Student: The target is a bacterial type II toxin of the RelE/ParE family: MTENTRPIGWVRAARKALAAFPPVVQDRINSALTIAAEGSKADIAKPLTGLGPRVMQVAVRYRTDTYRAVYTTEFKEELWVLHAFKKKSKKGVRTPRLEVELLRARLGHLRLELRK

The starting antibody Fv, numbered sequentially along each chain, is: VH: QVQLVQSGAEVKKPGSSVKVSCKASGGFFRGYFIGWVRQAPGQGLEWVGSVLPLYGITNYARKFQGRVTITADKSSNIAYMELTSLRFEDTAVYYCARDHGRYVFSNGKFISHPFDVWGQGTTVTVSS VL: QSALTQPPSASGSPGQSVTISCTGTYNDDDDDVYFSWYQQHAGKVPKLMIFEVYRRPSGVPDRFSGSKSGNTASLTVSGLQAEDEADYYCSSTDISSASLVFGGGTKLTVL

Tutor: All structures and effects here are computed, so every outcome is a prediction rather than a measurement.

Student: Explain what heavy-chain Val104 to Ile and Phe105 to Tyr do to binding.

Tutor: They enhance predicted binding, and this mutant becomes the parent. Both sit in CDR-H3, which pairs with a target strand. Ile104 lies against the target's Arg12 and Arg15, as valine did. Tyr105 keeps the backbone hydrogen bonds to the target's Trp10 and Arg12 and the packing on Trp80 and Glu113, but leaves His109 and Leu110. A slightly larger aliphatic group and a more polar ring may suit these charged neighbours, though neither can be credited alone.

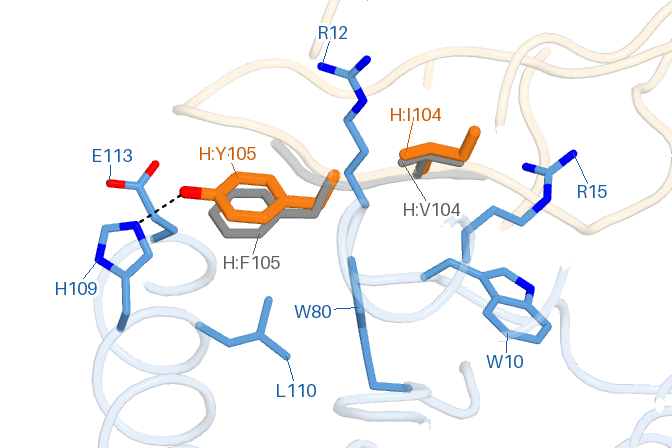
Heavy-chain Val104 to Ile and Phe105 to Tyr, with old side chains gray, new ones orange, and target residues including Arg12, Arg15, Trp80 and Glu113 blue. The close-ups each come from a single predicted structure, whose polar contacts are dashed; only those that persist from model to model count as bonds in the text.

Student: Is binding lost with heavy-chain Ser106 to Asp and light-chain Ile95 to Phe?

Tutor: No, a large gain is predicted, and both are carried forward. Both positions already touched the target's Arg12. Asp106, in CDR-H3, adds a salt bridge to it, while Phe95, in CDR-L3, offers a broad ring in place of a branched chain. Arginine pairs well with both acids and aromatics, so either could be responsible.

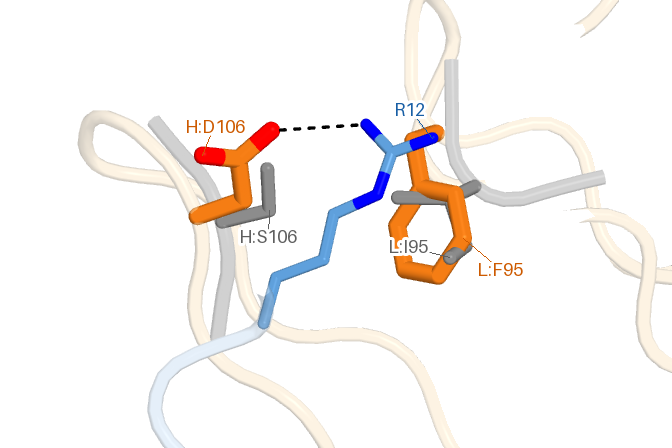
Heavy-chain Ser106 to Asp and light-chain Ile95 to Phe around target Arg12.

Student: Is this binder improved by heavy-chain Gly26 to Tyr and Tyr55 to Asp?

Tutor: It appears not; predicted binding worsens sharply, and the parent stays. Gly26, in CDR-H1, only grazed the target's Glu3. Tyr55, in CDR-H2, hydrogen-bonded to the target's Glu78 and rested against it and Leu114. The mutant has no reliable pose, so its contacts are unknown. Aspartate might repel Glu78, or the loop might need its glycine.

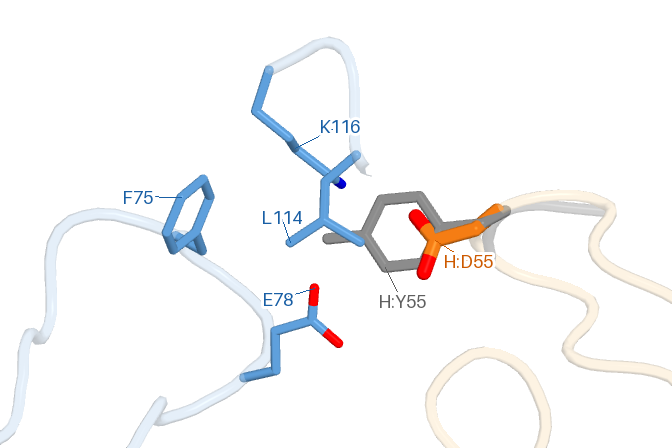
Heavy-chain Tyr55 to Asp, with target Phe75, Glu78, Leu114 and Lys116.

Student: Would heavy-chain Tyr103 to Arg with light-chain Arg55 to Ser make a stronger or a weaker candidate?

Tutor: Weaker, the prediction suggests, so neither is kept. Arg103 preserves the backbone bonds to the target's Ile8 and Trp10, still touches Trp80 and gains a salt bridge to Glu78. However, the packing on Gly9 goes, as does heavy-chain Tyr32's hydrogen bond to the target's Thr5 backbone. Ser55, in CDR-L2, removes a positive charge near the target's Arg15 but makes no lasting contact. The charges look more favorable, yet perhaps cannot replace a flat ring lying over the strand.

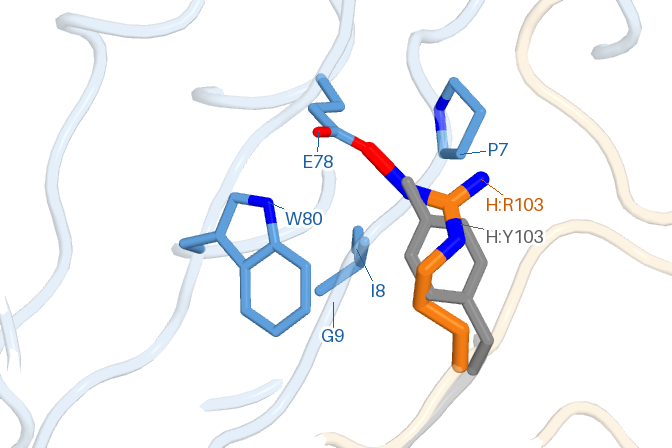
Heavy-chain Tyr103 to Arg, with target Pro7, Ile8, Gly9, Glu78 and Trp80.

Student: Is binding impaired by heavy-chain Gly26 to Val and Gly108 to Thr?

Tutor: Yes, badly impaired in the prediction, and the parent stands. Val26 skims the target's Glu3 just as glycine did, and Thr108, in CDR-H3, turns a glancing touch on the target's Glu113 into packing. Those contacts don't explain the drop. Glycine allows backbone angles that branched residues resist, so either loop may be strained.

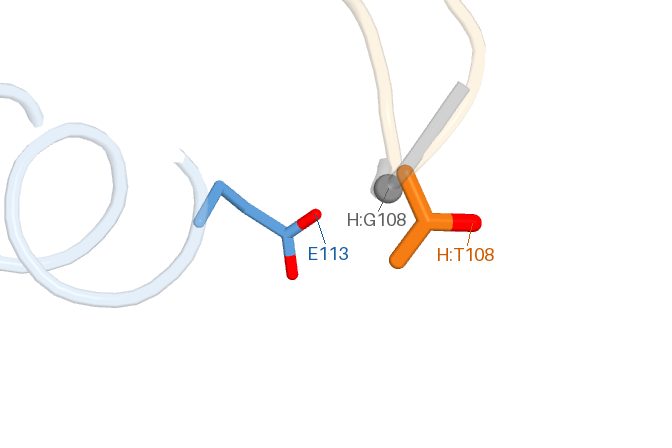
Heavy-chain Gly108 to Thr beside target Glu113.

Student: Explain what heavy-chain Tyr55 to His does on its own.

Tutor: It enhances modelled binding, giving a new parent. Histidine keeps the hydrogen bond to the target's Glu78 and the packing on Glu78 and Leu114. Elsewhere, heavy-chain Tyr103 gains a hydrogen bond to Glu78, and heavy-chain Tyr105 gains one to the target's Glu113. A smaller ring that can still donate a hydrogen bond may let its neighbours settle against these acids.

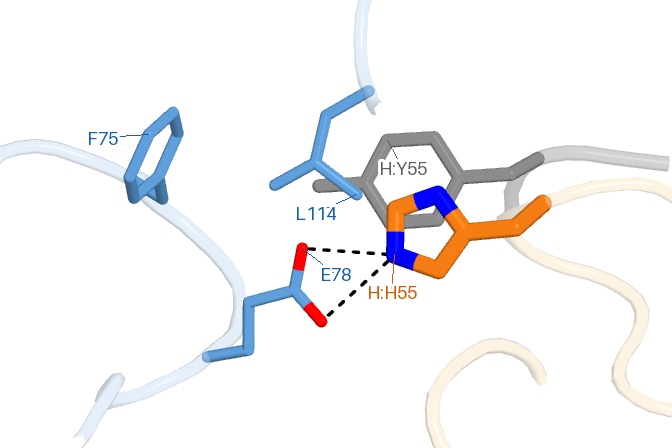
Heavy-chain Tyr55 to His, with target Phe75, Glu78 and Leu114.

Student: Is binding lost with heavy-chain Asp106 to Gln?

Tutor: No, it's predicted to be preserved, and the parent keeps its aspartate. Glutamine still lies against the target's Arg12, with a hydrogen bond replacing the salt bridge, and light-chain Tyr34 picks up contact with the target's Ala19. So the charge at 106 seems dispensable, and the earlier gain may have owed more to light-chain Phe95.

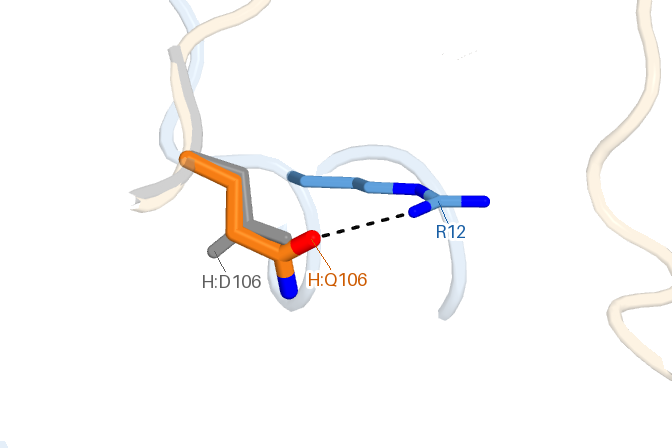
Heavy-chain Asp106 to Gln beside target Arg12.

Student: Is this binder improved by heavy-chain Gly101 to Phe and light-chain Tyr54 to Phe?

Tutor: It appears not; computed binding falls steeply, and both are dropped. Phe101, in CDR-H3, keeps the backbone bond to the target's Ile8, but its ring finds no packing. Phe54, in CDR-L2, lacks a hydroxyl and loses the hydrogen bond to the target's Gln26. Heavy-chain Phe28 also leaves the target's Thr5, although light-chain Asp30 gains a salt bridge to Arg12. Crowding beside the strand, the missing hydroxyl, or both could be to blame.

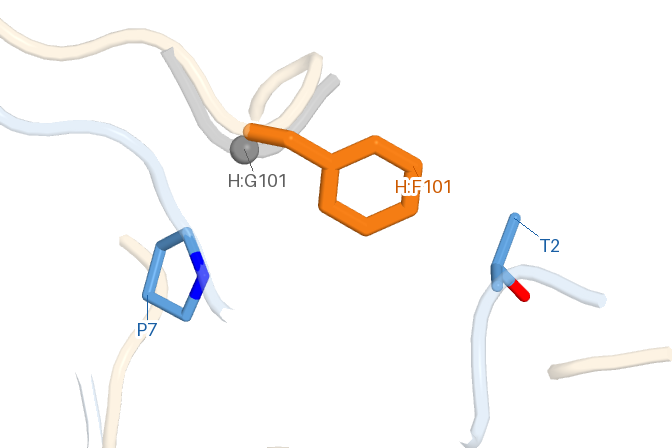
Heavy-chain Gly101 to Phe, with target Thr2 and Pro7.

Student: Would heavy-chain Phe28 to Ile with Asp106 to Phe be a stronger or a weaker candidate?

Tutor: Neither; it is predicted to be about equivalent, so the parent is unchanged. Phe28, in CDR-H1, lay along the target's Glu3 to Arg6, whereas isoleucine reaches only Glu3. Phe106 rests on the target's Arg12 without a salt bridge, and light-chain Asp30 forms one instead. Unless the effects cancel, both positions look tolerant.

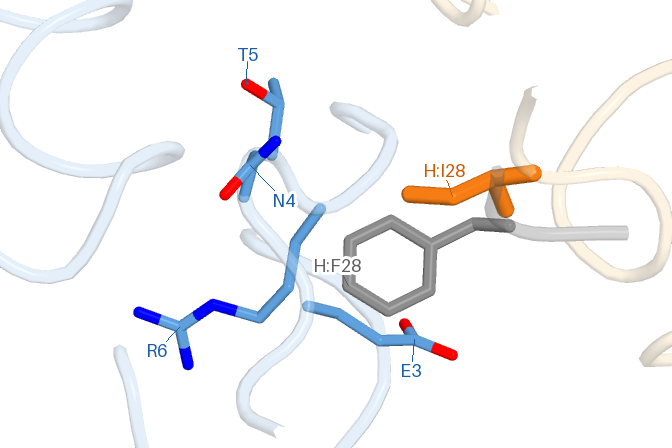
Heavy-chain Phe28 to Ile, with target Glu3, Asn4, Thr5 and Arg6.

Student: Is binding impaired by heavy-chain Gly31 to Asp and light-chain Tyr34 to Val?

Tutor: Yes, a severe loss is predicted, and neither is retained. Asp31, in CDR-H1, presses on the target's Pro7, which glycine only brushed, but puts a negative charge near Glu77. Tyr34, in CDR-L1, packed against and hydrogen-bonded to the target's Arg15, which valine hardly reaches. Heavy-chain Phe28 loses the target's Thr5 too. Repulsion and the missing ring are both plausible causes.

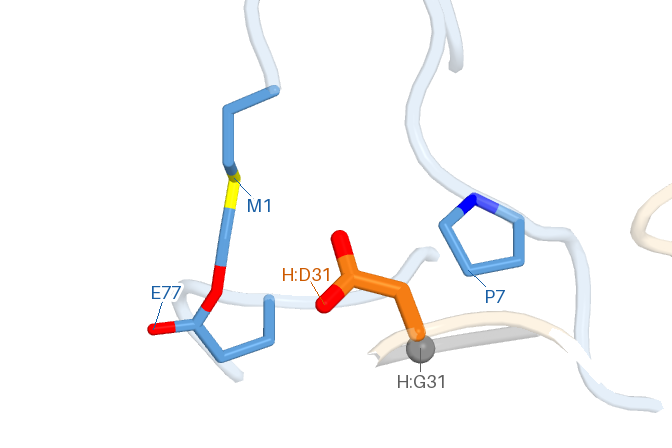
Heavy-chain Gly31 to Asp, with target Met1, Pro7 and Glu77.

Student: Explain what heavy-chain Leu54 to Asn and light-chain Asp31 to Tyr do.

Tutor: They impair predicted binding, so we keep the parent. Leu54, in CDR-H2, lay against the target's Glu77 and Glu78; asparagine hydrogen-bonds to Glu77 but gives up Glu78. In CDR-L1, Asp31 grazed the target's Ala19 and Ala20, and tyrosine finds no stable partner. Heavy-chain Tyr105 gains the target's Leu110, while heavy-chain Tyr103 loses Pro7. A hydrogen bond that competes with water may not repay the lost nonpolar packing.

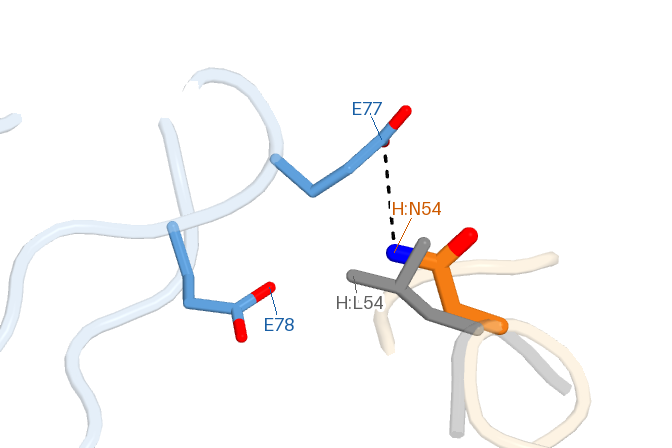
Heavy-chain Leu54 to Asn beside target Glu77 and Glu78.

Student: Is binding lost with heavy-chain Arg30 to His and Tyr105 to Leu?

Tutor: Yes, modelled binding declines steeply, and the mutant is set aside. His30, in CDR-H1, trades a salt bridge to the target's Glu77 for a hydrogen bond. Leu105 touches only the target's Arg12, losing Trp80, Glu113 and the backbone bonds. The pose shifts: heavy-chain Gly101 and Tyr103 release the target's Ile8, while heavy-chain Arg102 takes up Pro7, Trp10 and Glu78. An aromatic ring at 105 may hold the strand pairing in register, though His30 could contribute to the loss.

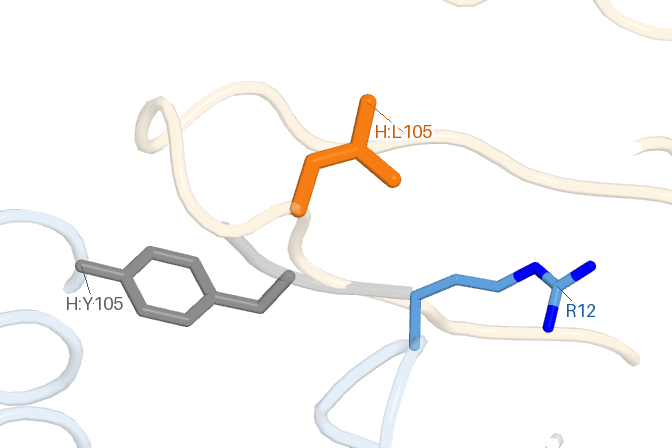
Heavy-chain Tyr105 to Leu beside target Arg12, with the old binder laid onto the new pose.

Student: Is this binder improved by heavy-chain Ile104 to Gln and light-chain Asp29 to Glu?

Tutor: It appears not; predicted binding worsens, and the parent remains. Gln104 still touches the target's Arg15 but no longer Arg12. In CDR-L1, Asp29 had a salt bridge with the target's Lys16, and the longer glutamate holds no contact despite its identical charge. Light-chain Tyr34 gains a hydrogen bond to the Arg15 backbone, apparently too little to compensate. Shape and reach probably matter here.

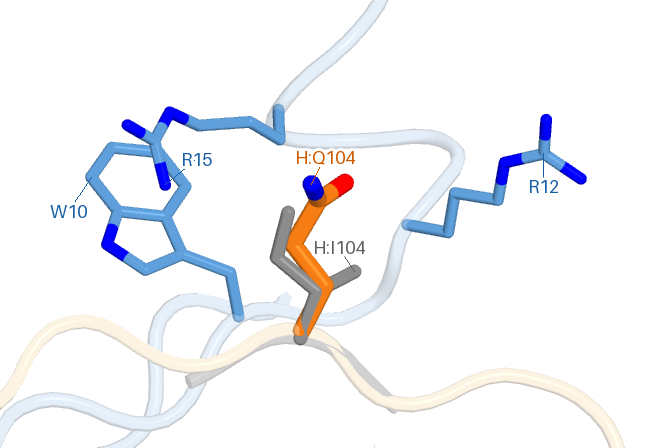
Heavy-chain Ile104 to Gln, with target Trp10, Arg12 and Arg15.

Student: Would heavy-chain Arg102 to Gln with Phe110 to Trp be a stronger or a weaker candidate?

Tutor: Stronger, by the prediction, and it becomes the parent. Both are in CDR-H3. Arg102 touched the target's Trp10 and hydrogen-bonded to Asn30, but sat near the positive Arg15. Neutral glutamine instead packs against Ile8 and hydrogen-bonds to Trp10. Trp110 stays on the target's Trp80 and Leu114 while leaving Glu113. Relieved repulsion and a larger ring on that hydrophobic patch could each help.

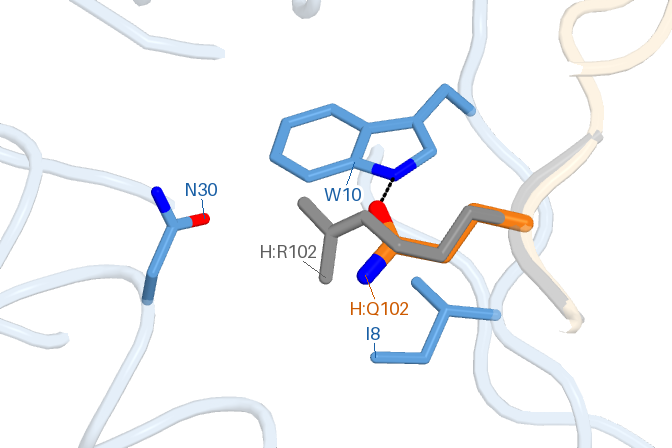
Heavy-chain Arg102 to Gln, with target Ile8, Trp10 and Asn30.

Student: Which design is best overall?

Tutor: That last mutant, whose predicted binding is far better than the start's, with a confidently modelled interface. It carries heavy-chain His55, Gln102, Ile104, Tyr105, Asp106 and Trp110, plus light-chain Phe95: VH: QVQLVQSGAEVKKPGSSVKVSCKASGGFFRGYFIGWVRQAPGQGLEWVGSVLPLHGITNYARKFQGRVTITADKSSNIAYMELTSLRFEDTAVYYCARDHGQYIYDNGKWISHPFDVWGQGTTVTVSS VL: QSALTQPPSASGSPGQSVTISCTGTYNDDDDDVYFSWYQQHAGKVPKLMIFEVYRRPSGVPDRFSGSKSGNTASLTVSGLQAEDEADYYCSSTDFSSASLVFGGGTKLTVL

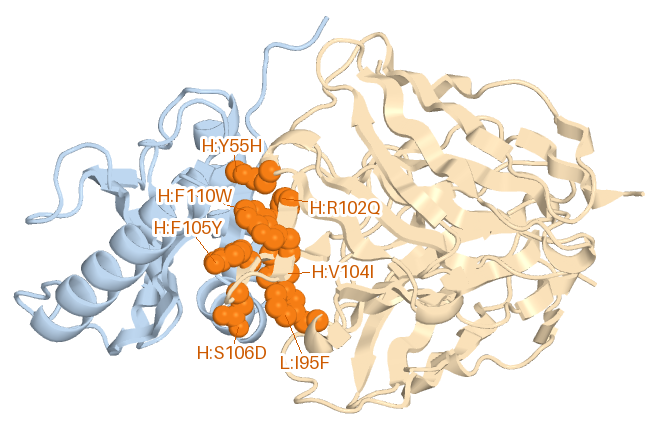
The final complex, with the target pale blue, the binder pale orange and side chains that differ from the start as orange spheres.

Student: What does this target want from a binder?

Tutor: The predictions favor a CDR-H3 whose backbone pairs with the target's Ile8, Trp10 and Arg12, with aromatics at heavy-chain 103, 105 and 110 around the target's Trp80. They favor a neutral polar residue at heavy-chain 102 and an aliphatic one at 104. The target's Arg12 and Arg15 suit rings at light-chain 95 and 34, with acids nearby, while heavy-chain 106 accepts Asp, Gln or Phe. The target's Glu77 and Glu78 suit heavy-chain Arg30, Leu54 and His55.

They disfavor acids facing those glutamates, replacing heavy-chain glycines 26, 31, 101 or 108, and losing the hydroxyl of light-chain Tyr54 or the short acid at light-chain 29. These warnings all come from paired mutations, so each is tentative.